The target is a beta-lactamase-inhibitor-like, PepSY-like protein from Arenibacter, or possibly one domain of it. Its partner here is a helical minibinder of 91 residues. Every structure and outcome that follows comes from computational prediction, and none has been measured at the bench.

Target sequence: MKYSYVTLMLLLLLGPNCYSQAKLEREHRIQKSQFPSINMDHLPMENTKNIRYYREIDTSKITYTLKFRKGKMHYHLDYNEKGTLQNTGFIVKEIDIPTDTYAQIRSVLNANFEKIKIKYIQQRYLGSSENVLKNTFQNLMLPSNTYKVMFRGKKVDQREDYFAIFNAEGYLIKTTTALPANYDRVLY

Starting binder: MKDKEYYKKEIKKVKKELKKLAPDINKIKDKDKKGILRHSYKSAKRQLKRLLNNLENEDYDEENIELILKQAEKAKEKFKKFKEIYLKLKK

Co-folded model of the target and the binder:
Amino acid sequence: MKYSYVTLMLLLLLGPNCYSQAKLEREHRIQKSQFPSINMDHLPMENTKNIRYYREIDTSKITYTLKFRKGKMHYHLDYNEKGTLQNTGFIVKEIDIPTDTYAQIRSVLNANFEKIKIKYIQQRYLGSSENVLKNTFQNLMLPSNTYKVMFRGKKVDQREDYFAIFNAEGYLIKTTTALPANYDRVLY
Amino acid sequence: MKDKEYYKKEIKKVKKELKKLAPDINKIKDKDKKGILRHSYKSAKRQLKRLLNNLENEDYDEENIELILKQAEKAKEKFKKFKEIYLKLKK
């Protein structure tokens, strides 16, 4: 193993998001009346359960997320404040991910953290076209798919929650620290 | 020419053959070998179900049709490899 490669990857991951990074605001559940108007065409909302609405503010960007279950699938649809679709996806298990892709994801995570606990994984479809929705609900495996992994990772002496985004071949696109939703308050 | 109907039949055959292997996998005494095959079995089962659903869908773009057919052919190849590993490990 070469220290220079691992060190370079750690510097690339840590350097840009130091103290100058704006604090990520966690998702907040909101009422339907607070959600922007969205195009309901091509949304197969029949037989959906557990419909939930969220808002997240990151620096100057506002994201509205619609979450629901349809069958065994847990979907998320992300919209901007104008109600324009930004991305979609659903929760997957590691066995739903191509074996080579998941092996690469694990390799990257294990190279950058001493210990990893994956909390969930999203298979994601990017873009705002109606084809994005169709592809999502068809569960198509596309070269343009990404995987967003929520995990707790140990670096040095610190355990934190992270999001990491990987492409369809399992190569890292982005890593961001995340604050736990509405939890981890130090109580007396 | 191998079209959507060809692959629907082929994937159904592969799914049926995979299902026949489940009882034999459960009888494997070596926990490590059994674990490998069970994980591969579950992964294959999920991918075949997804792929069959894609093949049965009538509302899709032409480029997605080509991609789905390529994935179906790849799934047949992966099943052959699974059987080879299964035969080596069930010993």
């Amino acid at each position: 193993m070469k220290y220079s490669y691992v060190t370079l990857m750690l510097l690339l991951l840590l350097g840009p998001n130091c103290y100058s990074q704006a604090k990520l605001e966690r998702e907040h559940r909101i009422q339907k009346s607070q959600f922007p108007s969205i195009n309901m065409d091509h949304l197969p909302m029949e037989n959906t359960k557990n419909i939930r609405y969220y808002r997240e503010i990151d620096t100057s960007k506002i994201t509205y997320t619609l979450k629901f279950r349809k069958g065994k699938m847990h979907y998320h649809l992300d919209y901007n404040e104008k109600g324009t679709l930004q991305n979609t996806g659903f929760i997957v298990k590691e066995i739903d991910i191509p074996t080579d892709t998941y092996a690469q994801i694990r390799s990257v995570l294990n190279a950058n953290f001493e210990k990893i606990k994956i909390k969930y994984i999203q298979q994601r479809y990017l873009g705002s076209s109606e084809n994005v929705l169709k592809n999502t609900f068809q569960n198509l495996m596309l070269p343009s798919n990404t995987y967003k992994v929520m995990f707790r990772g140990k670096k040095v002496d610190q355990r934190e929650d992270y999001f990491a985004i990987f492409n369809a071949e399992g190569y890292l696109i982005k890593t961001t620290t995340a604050l736990p939703a509405n939890y981890d308050r130090v109580l007396y | 020419m191998k079209d959507k109907e060809y692959y629907k039949k082929e994937i159904k055959k592969v799914k049926k053959e995979l299902k026949k292997l489940a009882p034999d996998i459960n009888k494997i005494k070596d926990k490590d070998k059994k674990g490998i095959l069970r994980h591969s079995y579950k992964s294959a089962k999920r991918q075949l179900k997804r792929l069959l659903n894609n093949l049965e869908n009538e509302d899709y773009d032409e480029e997605n049709i080509e991609l789905i057919l390529k994935q179906a052919e790849k799934a047949k190849e992966k099943f052959k490899k699974f059987k080879e590993i299964y035969l080596k490990l069930k010993k």

The site has two parts: an acidic stretch of the target from Glu94 to Asp100, and a segment from Gln138 to Pro143 whose loop carries the nonpolar Leu140, Met141 and Leu142. The binder lays its second helix across both, with its third helix and the connecting loop alongside. Each mutant is compared with the incumbent, the best design so far. Residues numbered up to 91 below are the binder's, and all higher numbers are the target's.

Arg50Ala+Asn54His alters two residues of the second helix. Arg50 rests against the target's Asn139 and Met141, and Asn54 hydrogen-bonds to the backbone of Gln138. The mutant scores far below the starting design, and no reliable bound arrangement emerges. Losing the long arginine side chain is a plausible cause, though the swaps are not separated.

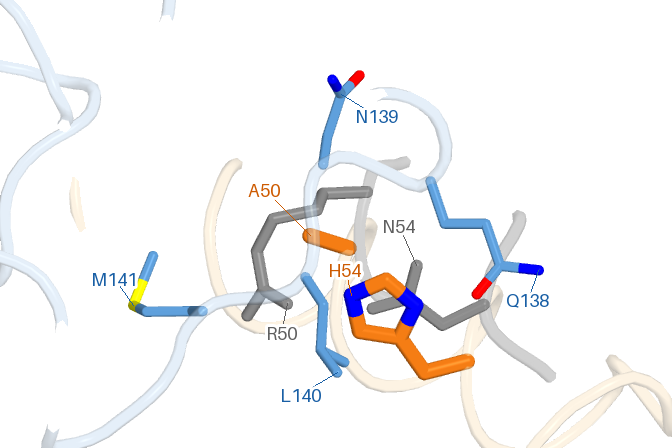
Arg50Ala and Asn54His beside target residues Gln138 to Met141, with old side chains gray, new ones orange and the target's residues blue. These views use one predicted model apiece and draw its polar contacts as dashes; the text goes by what most predictions agree on, which may be fewer bonds.

Asn54His+Asp61Ser repeats the histidine swap and removes a loop aspartate that bonds to the target's Asn131 and Lys134. Predicted binding hardly changes. His54 bonds to the Asn139 backbone and leans on Leu140, while Ser61 makes no lasting contact. Histidine is tolerated here, which points to Arg50Ala as the earlier problem.

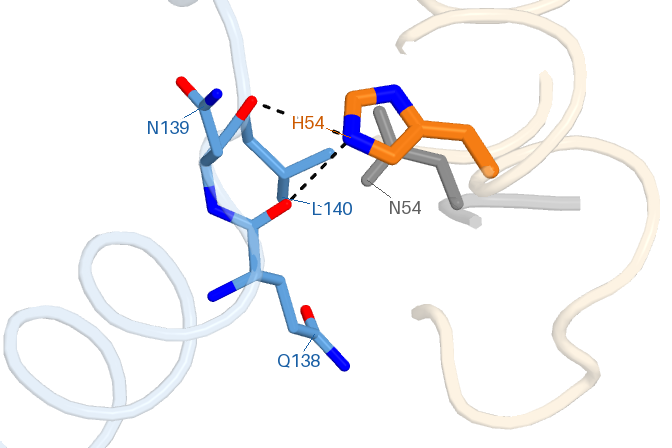
Asn54His with target residues Gln138, Asn139 and Leu140.

Asn57Ile+Leu67Tyr replaces a loop residue touching the target's Gln138 and a third-helix leucine touching Leu142. The pair is predicted to strengthen binding and becomes the incumbent. Ile57 stays on Gln138, Tyr67 spreads over Met141, Leu142 and Pro143, and Arg50 gains hydrogen bonds to Asn139. A broad ring probably suits this nonpolar patch, although isoleucine may share the credit.

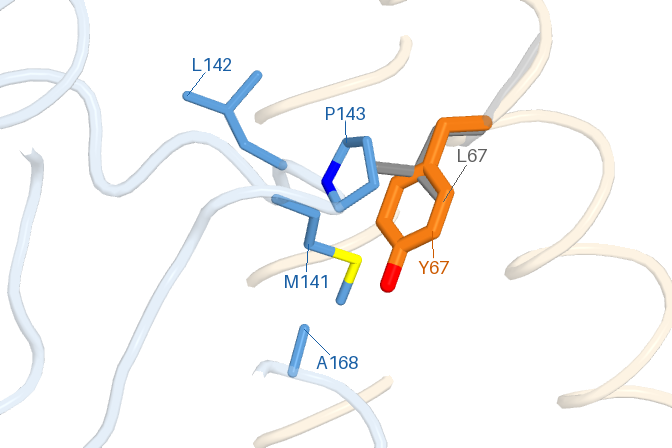
Leu67Tyr near target Met141, Leu142 and Pro143, with the old binder laid onto the new pose.

In Lys42Leu+Asn54Tyr+Asp61Leu, the outer two positions only graze the target, whereas Asn54 now bonds to the backbone of Asn139 and Met141. The modelled interface deteriorates sharply. Tyr54 keeps those bonds and the leucines remain peripheral, but Arg50 loses contacts with Asn139 and Leu140. The ring may crowd the arginine, though similar shifts also occur in harmless mutants.

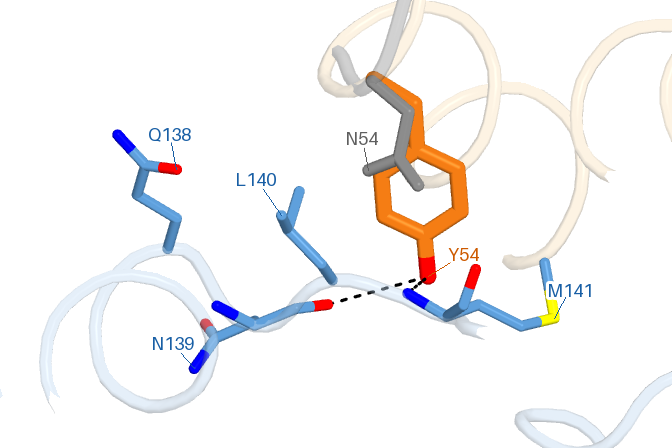
Asn54Tyr with target residues Gln138 to Met141.

Ser43Asp+Leu51Lys puts charges where the binder meets the target's Ile95 and Met141, respectively. It comes out behind in the prediction. Both new residues keep their partners, but Gln47 loses its bond to the Asp96 backbone. Asp43 may be unwelcome beside an already acidic stretch.

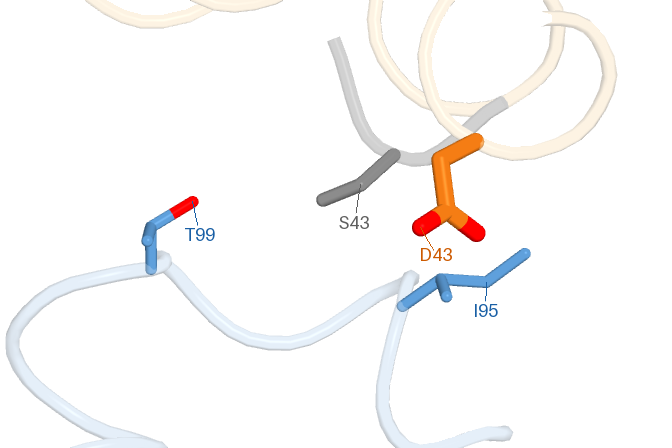
Ser43Asp with target Ile95 and Thr99.

Arg46Tyr+Arg50Asn+Asn64Tyr removes Arg46, which lies on the target's Ile95 and forms a salt bridge with Asp96, along with Arg50 on the Asn139 loop and Asn64 on Leu142. This mutant scores far below the incumbent. Tyr46 touches Asp96 and bonds to Asn139, Asn50 reaches only Asn139, and Tyr64 stays on Leu142. The neutral replacements apparently cannot match the arginines' charge and reach.

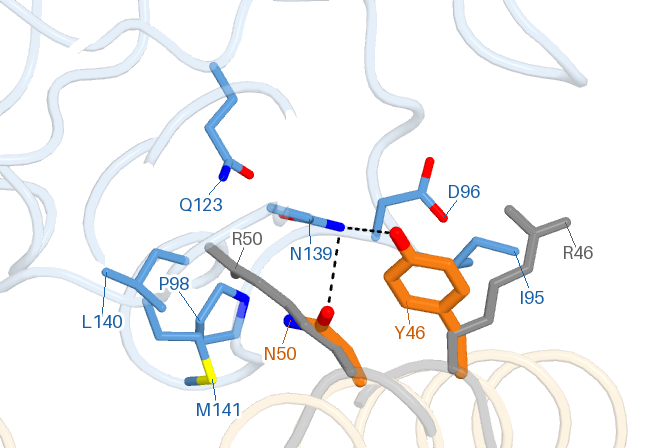
Arg46Tyr and Arg50Asn near target Ile95, Asp96 and Asn139 to Met141.

Arg46Tyr+Gln47Leu+Ile57Glu again changes the partner of Asp96, together with a glutamine bonded to the target's Ile95 and Asp96 backbone and the isoleucine on Gln138. It is predicted to weaken binding greatly. Tyr46 retains only Ile95, Leu47 merely brushes the surface, and Glu57 remains on Gln138. Leucine has no side-chain hydrogen-bond donor, so two polar anchors vanish together, the likely cause.

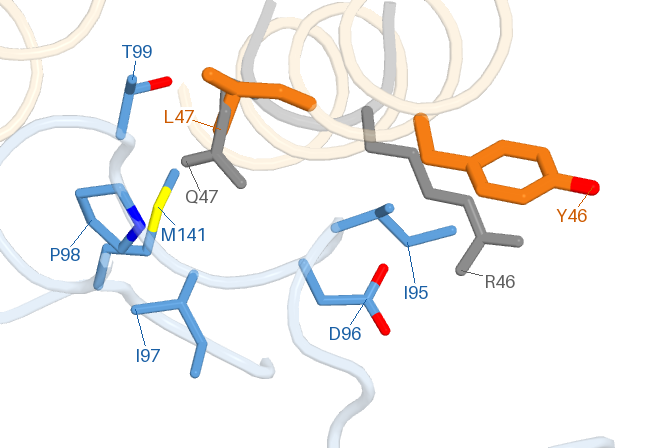
Arg46Tyr and Gln47Leu along target residues Ile95 to Thr99.

Asp32Glu+Asn64Thr combines a position with no stable target contact and one lying against Leu142. The mutant scores level with the incumbent and is set aside. Glu32 stays clear of the target, and Thr64 adds Leu140 to no evident benefit.

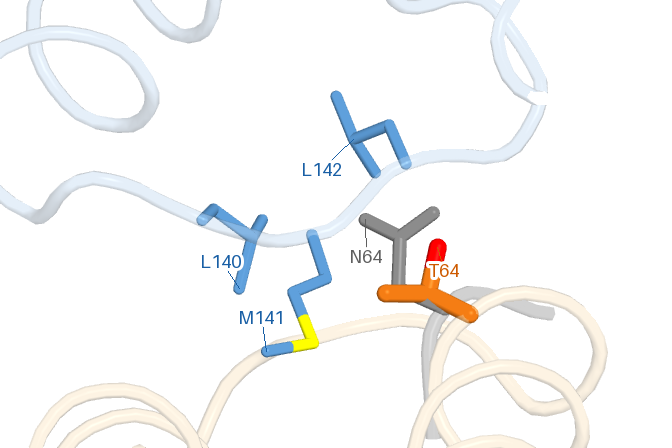
Asn64Thr with target Leu140, Met141 and Leu142.

Asn54Met+Lys78His exchanges the asparagine bonded to the target's loop backbone and a third-helix lysine paired with Asp100. The prediction is essentially unchanged, so the incumbent stays. Met54 lies against Leu140 and Met141, while His78 touches Thr99 and hydrogen-bonds to Asp100. Nonpolar contact may compensate for the lost backbone bonds.

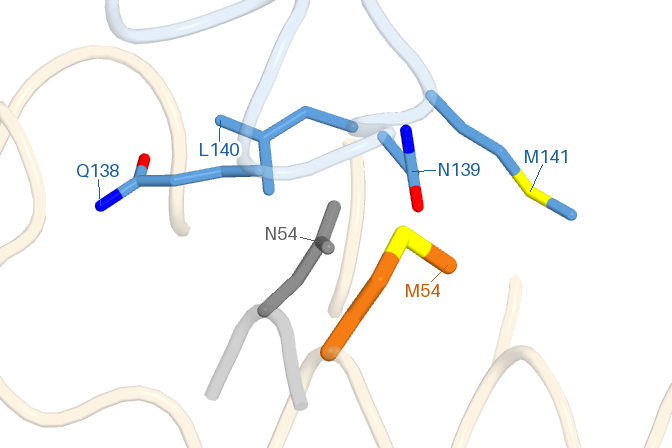
Asn54Met with target residues Gln138 to Met141.

Arg46His+Tyr67Phe alters the salt bridge to the target's Asp96 and the ring covering Met141 to Pro143. The mutant comes out far behind in the prediction. Phe67 keeps all of tyrosine's partners, whereas His46 offers Asp96 a hydrogen bond in place of the ion pair. Suspicion falls on the lost charge, though the missing hydroxyl could also matter.

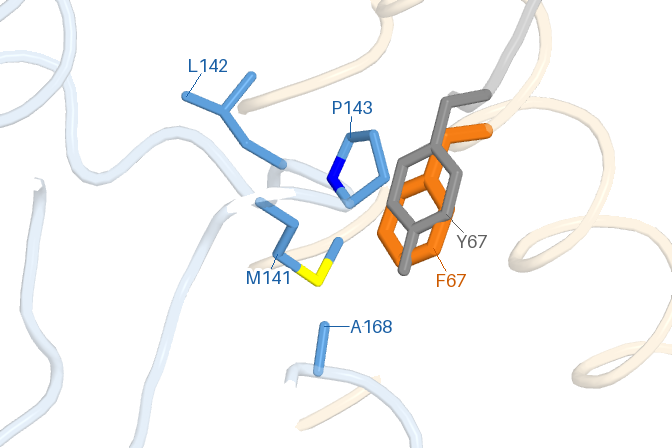
Tyr67Phe with target Met141, Leu142, Pro143 and Ala168.

Asp59Ala+Asp61Ser+Tyr67Lys removes a salt bridge to the target's Lys134, a glancing contact with Asn131, and the same ring. The modelled interface deteriorates badly. Neither loop position holds a contact, and Lys67 touches only Pro143. Since Asp61Ser was tolerated earlier, the uncovered nonpolar patch or the lost salt bridge is the likelier cause.

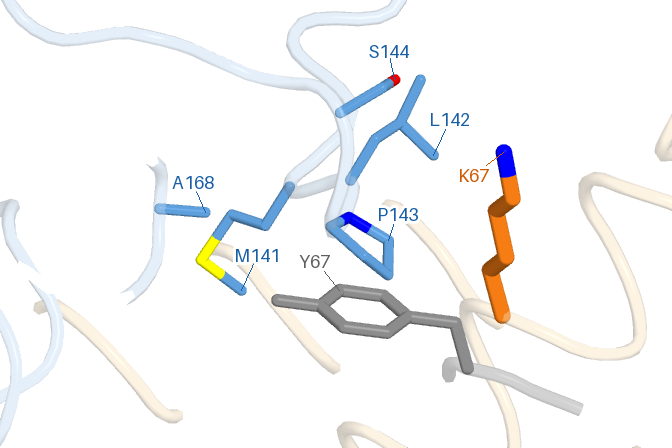
Tyr67Lys with target residues Met141 to Ser144.

Leu51Arg+Tyr67His changes two residues that both touch the target's Met141. It scores about the same as the incumbent and is not kept. Arg51 still lies on Met141, and His67 covers Leu142 and Pro143, so a smaller ring seems adequate. The tolerance of a positive charge at 51 also makes Ser43Asp the stronger suspect in Ser43Asp+Leu51Lys.

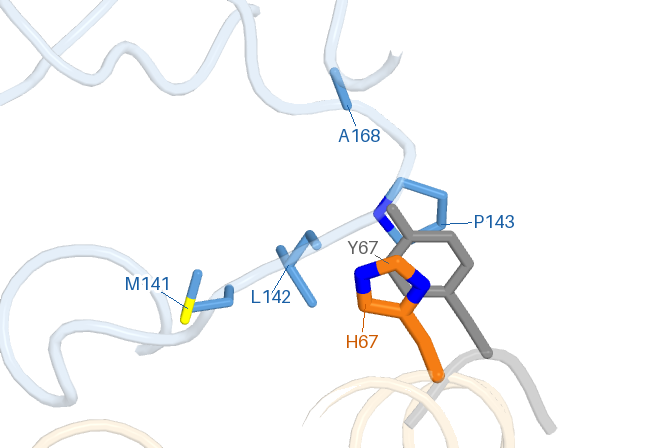
Tyr67His with target Met141, Leu142, Pro143 and Ala168.

Ser43Asn+Tyr60Leu swaps the serine on the target's Ile95 and a loop tyrosine with no steady partner. The modelled interface improves, making this the new incumbent. Asn43 bonds to the backbone of Ile95 and Ile97 and to Thr99, while Leu60 settles on Leu140. Either could explain the gain: a neutral amide suits exposed backbone, and leucine suits a nonpolar neighbor.

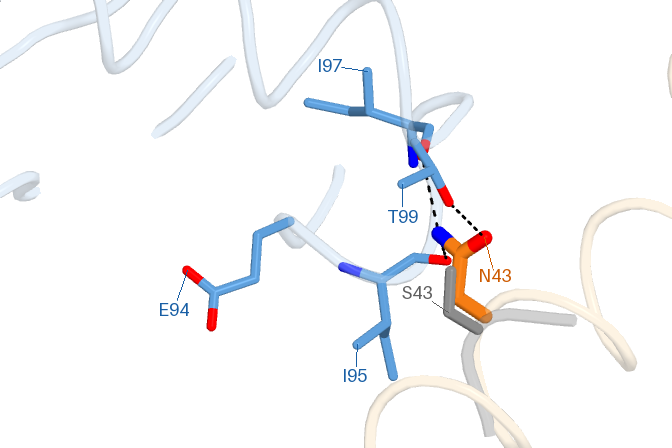
Ser43Asn with target Glu94, Ile95, Ile97 and Thr99.

Ala22Leu+Asn64Thr pairs a first-helix position that makes no target contact with an asparagine now only skimming Leu140 and Leu142. Predicted binding holds steady, and the incumbent remains. Leu22 finds no partner, and Thr64 sits against both target leucines, again without apparent reward.

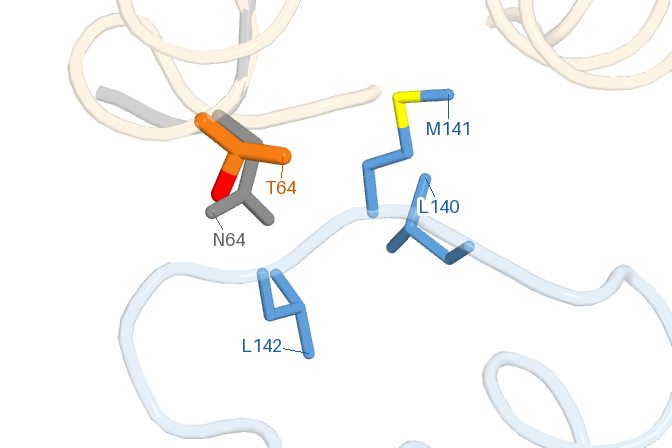
Asn64Thr beside target residues Leu140 to Leu142.

His39Tyr+Ser40Leu+Leu51Ile replaces a histidine on the target's Glu94, a serine without lasting contacts, and the leucine on Met141. The mutant scores above the incumbent and takes its place. Tyr39 spans Glu94, Ile95 and Thr99, Leu40 grazes Thr99, and Ile51 keeps Met141. The larger ring's coverage is the most visible gain, but its contribution is not isolated.

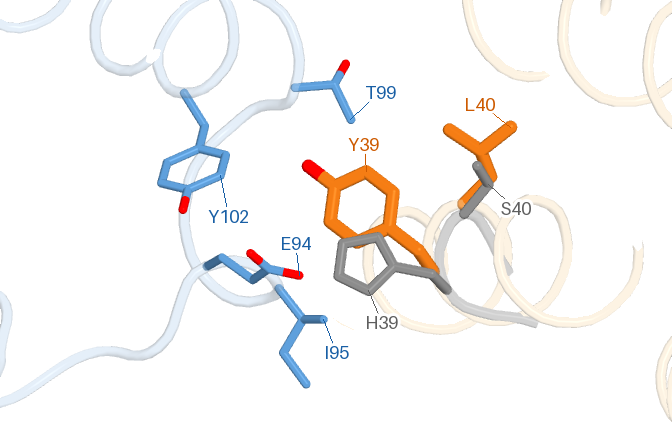
His39Tyr and Ser40Leu with target Glu94, Ile95, Thr99 and Tyr102.

Asn43Ser+Arg50Leu changes the amide bonded to the target's Ile95 and Ile97 backbone and the arginine bonded to Asn139 and Leu140. The pair is predicted to weaken binding. Ser43 only rests on Ile95, and Leu50 only on Met141. Giving up hydrogen bonds in both halves of the site probably accounts for the decline.

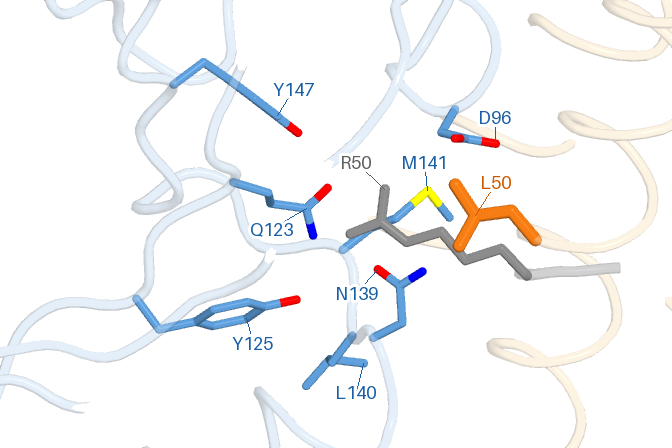
Arg50Leu near target Asp96, Gln123 and Asn139 to Met141.

Tyr39Arg+Ile57Lys+Glu58Gln alters the ring over the target's Glu94, Ile95 and Thr99, the isoleucine on Gln138, and an unengaged loop glutamate. It comes out behind in the prediction. The binder shifts, and Asn43 loses its backbone bonds. Lys57 touches Gln138 and Leu140, but neither Arg39 nor Gln58 holds a partner. Positive charge apparently does not substitute for the ring, despite the acidic surface.

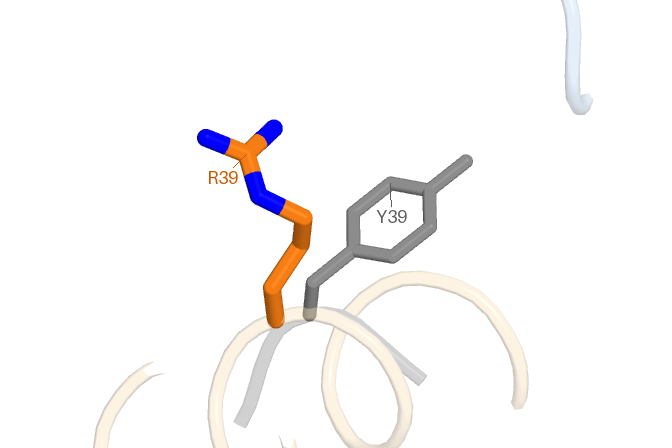
Tyr39Arg, with the old binder laid onto the new pose and no target residue near enough to draw.

Arg50Val+Tyr67Met replaces the arginine on the target's Asn139 to Met141 and the tyrosine on Met141 to Pro143. The mutant scores below the incumbent. Val50 retains only Met141, which Met67 gives up while keeping Leu142 and Pro143. New bonds from the binder's Asp59 to Lys134 and Gln138 evidently do not make up for these losses.

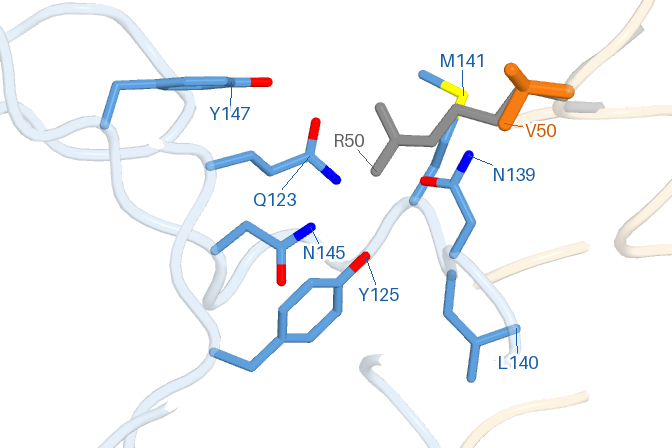
Arg50Val near target Gln123, Tyr125 and Asn139 to Met141.

The best design overall carries Asn57Ile+Leu67Tyr, Ser43Asn+Tyr60Leu and His39Tyr+Ser40Leu+Leu51Ile. It scores far above the starting binder, and its interface is predicted with confidence.

Final binder: MKDKEYYKKEIKKVKKELKKLAPDINKIKDKDKKGILRYLYKNAKRQLKRILNNLEIEDLDEENIEYILKQAEKAKEKFKKFKEIYLKLKK

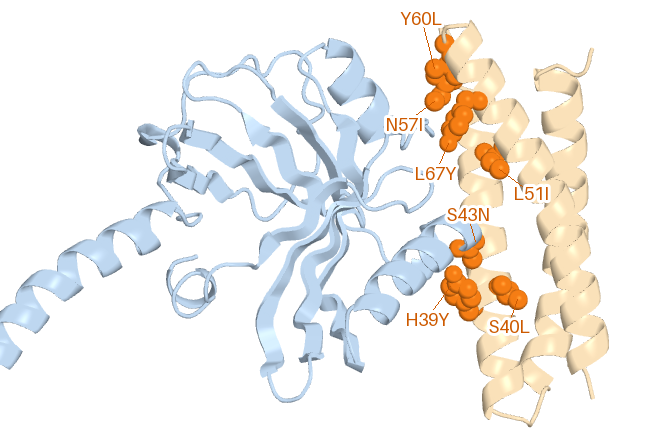
The final complex, with the target pale blue, the binder pale orange and side chains that differ from the start as orange spheres.

Against this target, the predictions favor a polar center on the binder's second helix: Arg46 pairing with the target's Asp96, Arg50 bonding to the Asn139 loop, and neutral amides at 43 and 47 meeting the backbone from Ile95 to Ile97. Around it they favor rings and nonpolar side chains, with Tyr39 over Ile95 and Thr99, Leu60 on Leu140, and Tyr67 across Met141 to Pro143. Binder positions 51, 64 and 78 look more forgiving, and 54 accepts histidine or methionine.

Every mutant that replaces Arg46 or Arg50 comes out behind in the prediction. Other choices to avoid are aspartate at 43, leucine at 47, arginine at 39, tyrosine at 54 and a flexible chain in place of the ring at 67, bearing in mind that each was tested only alongside other swaps.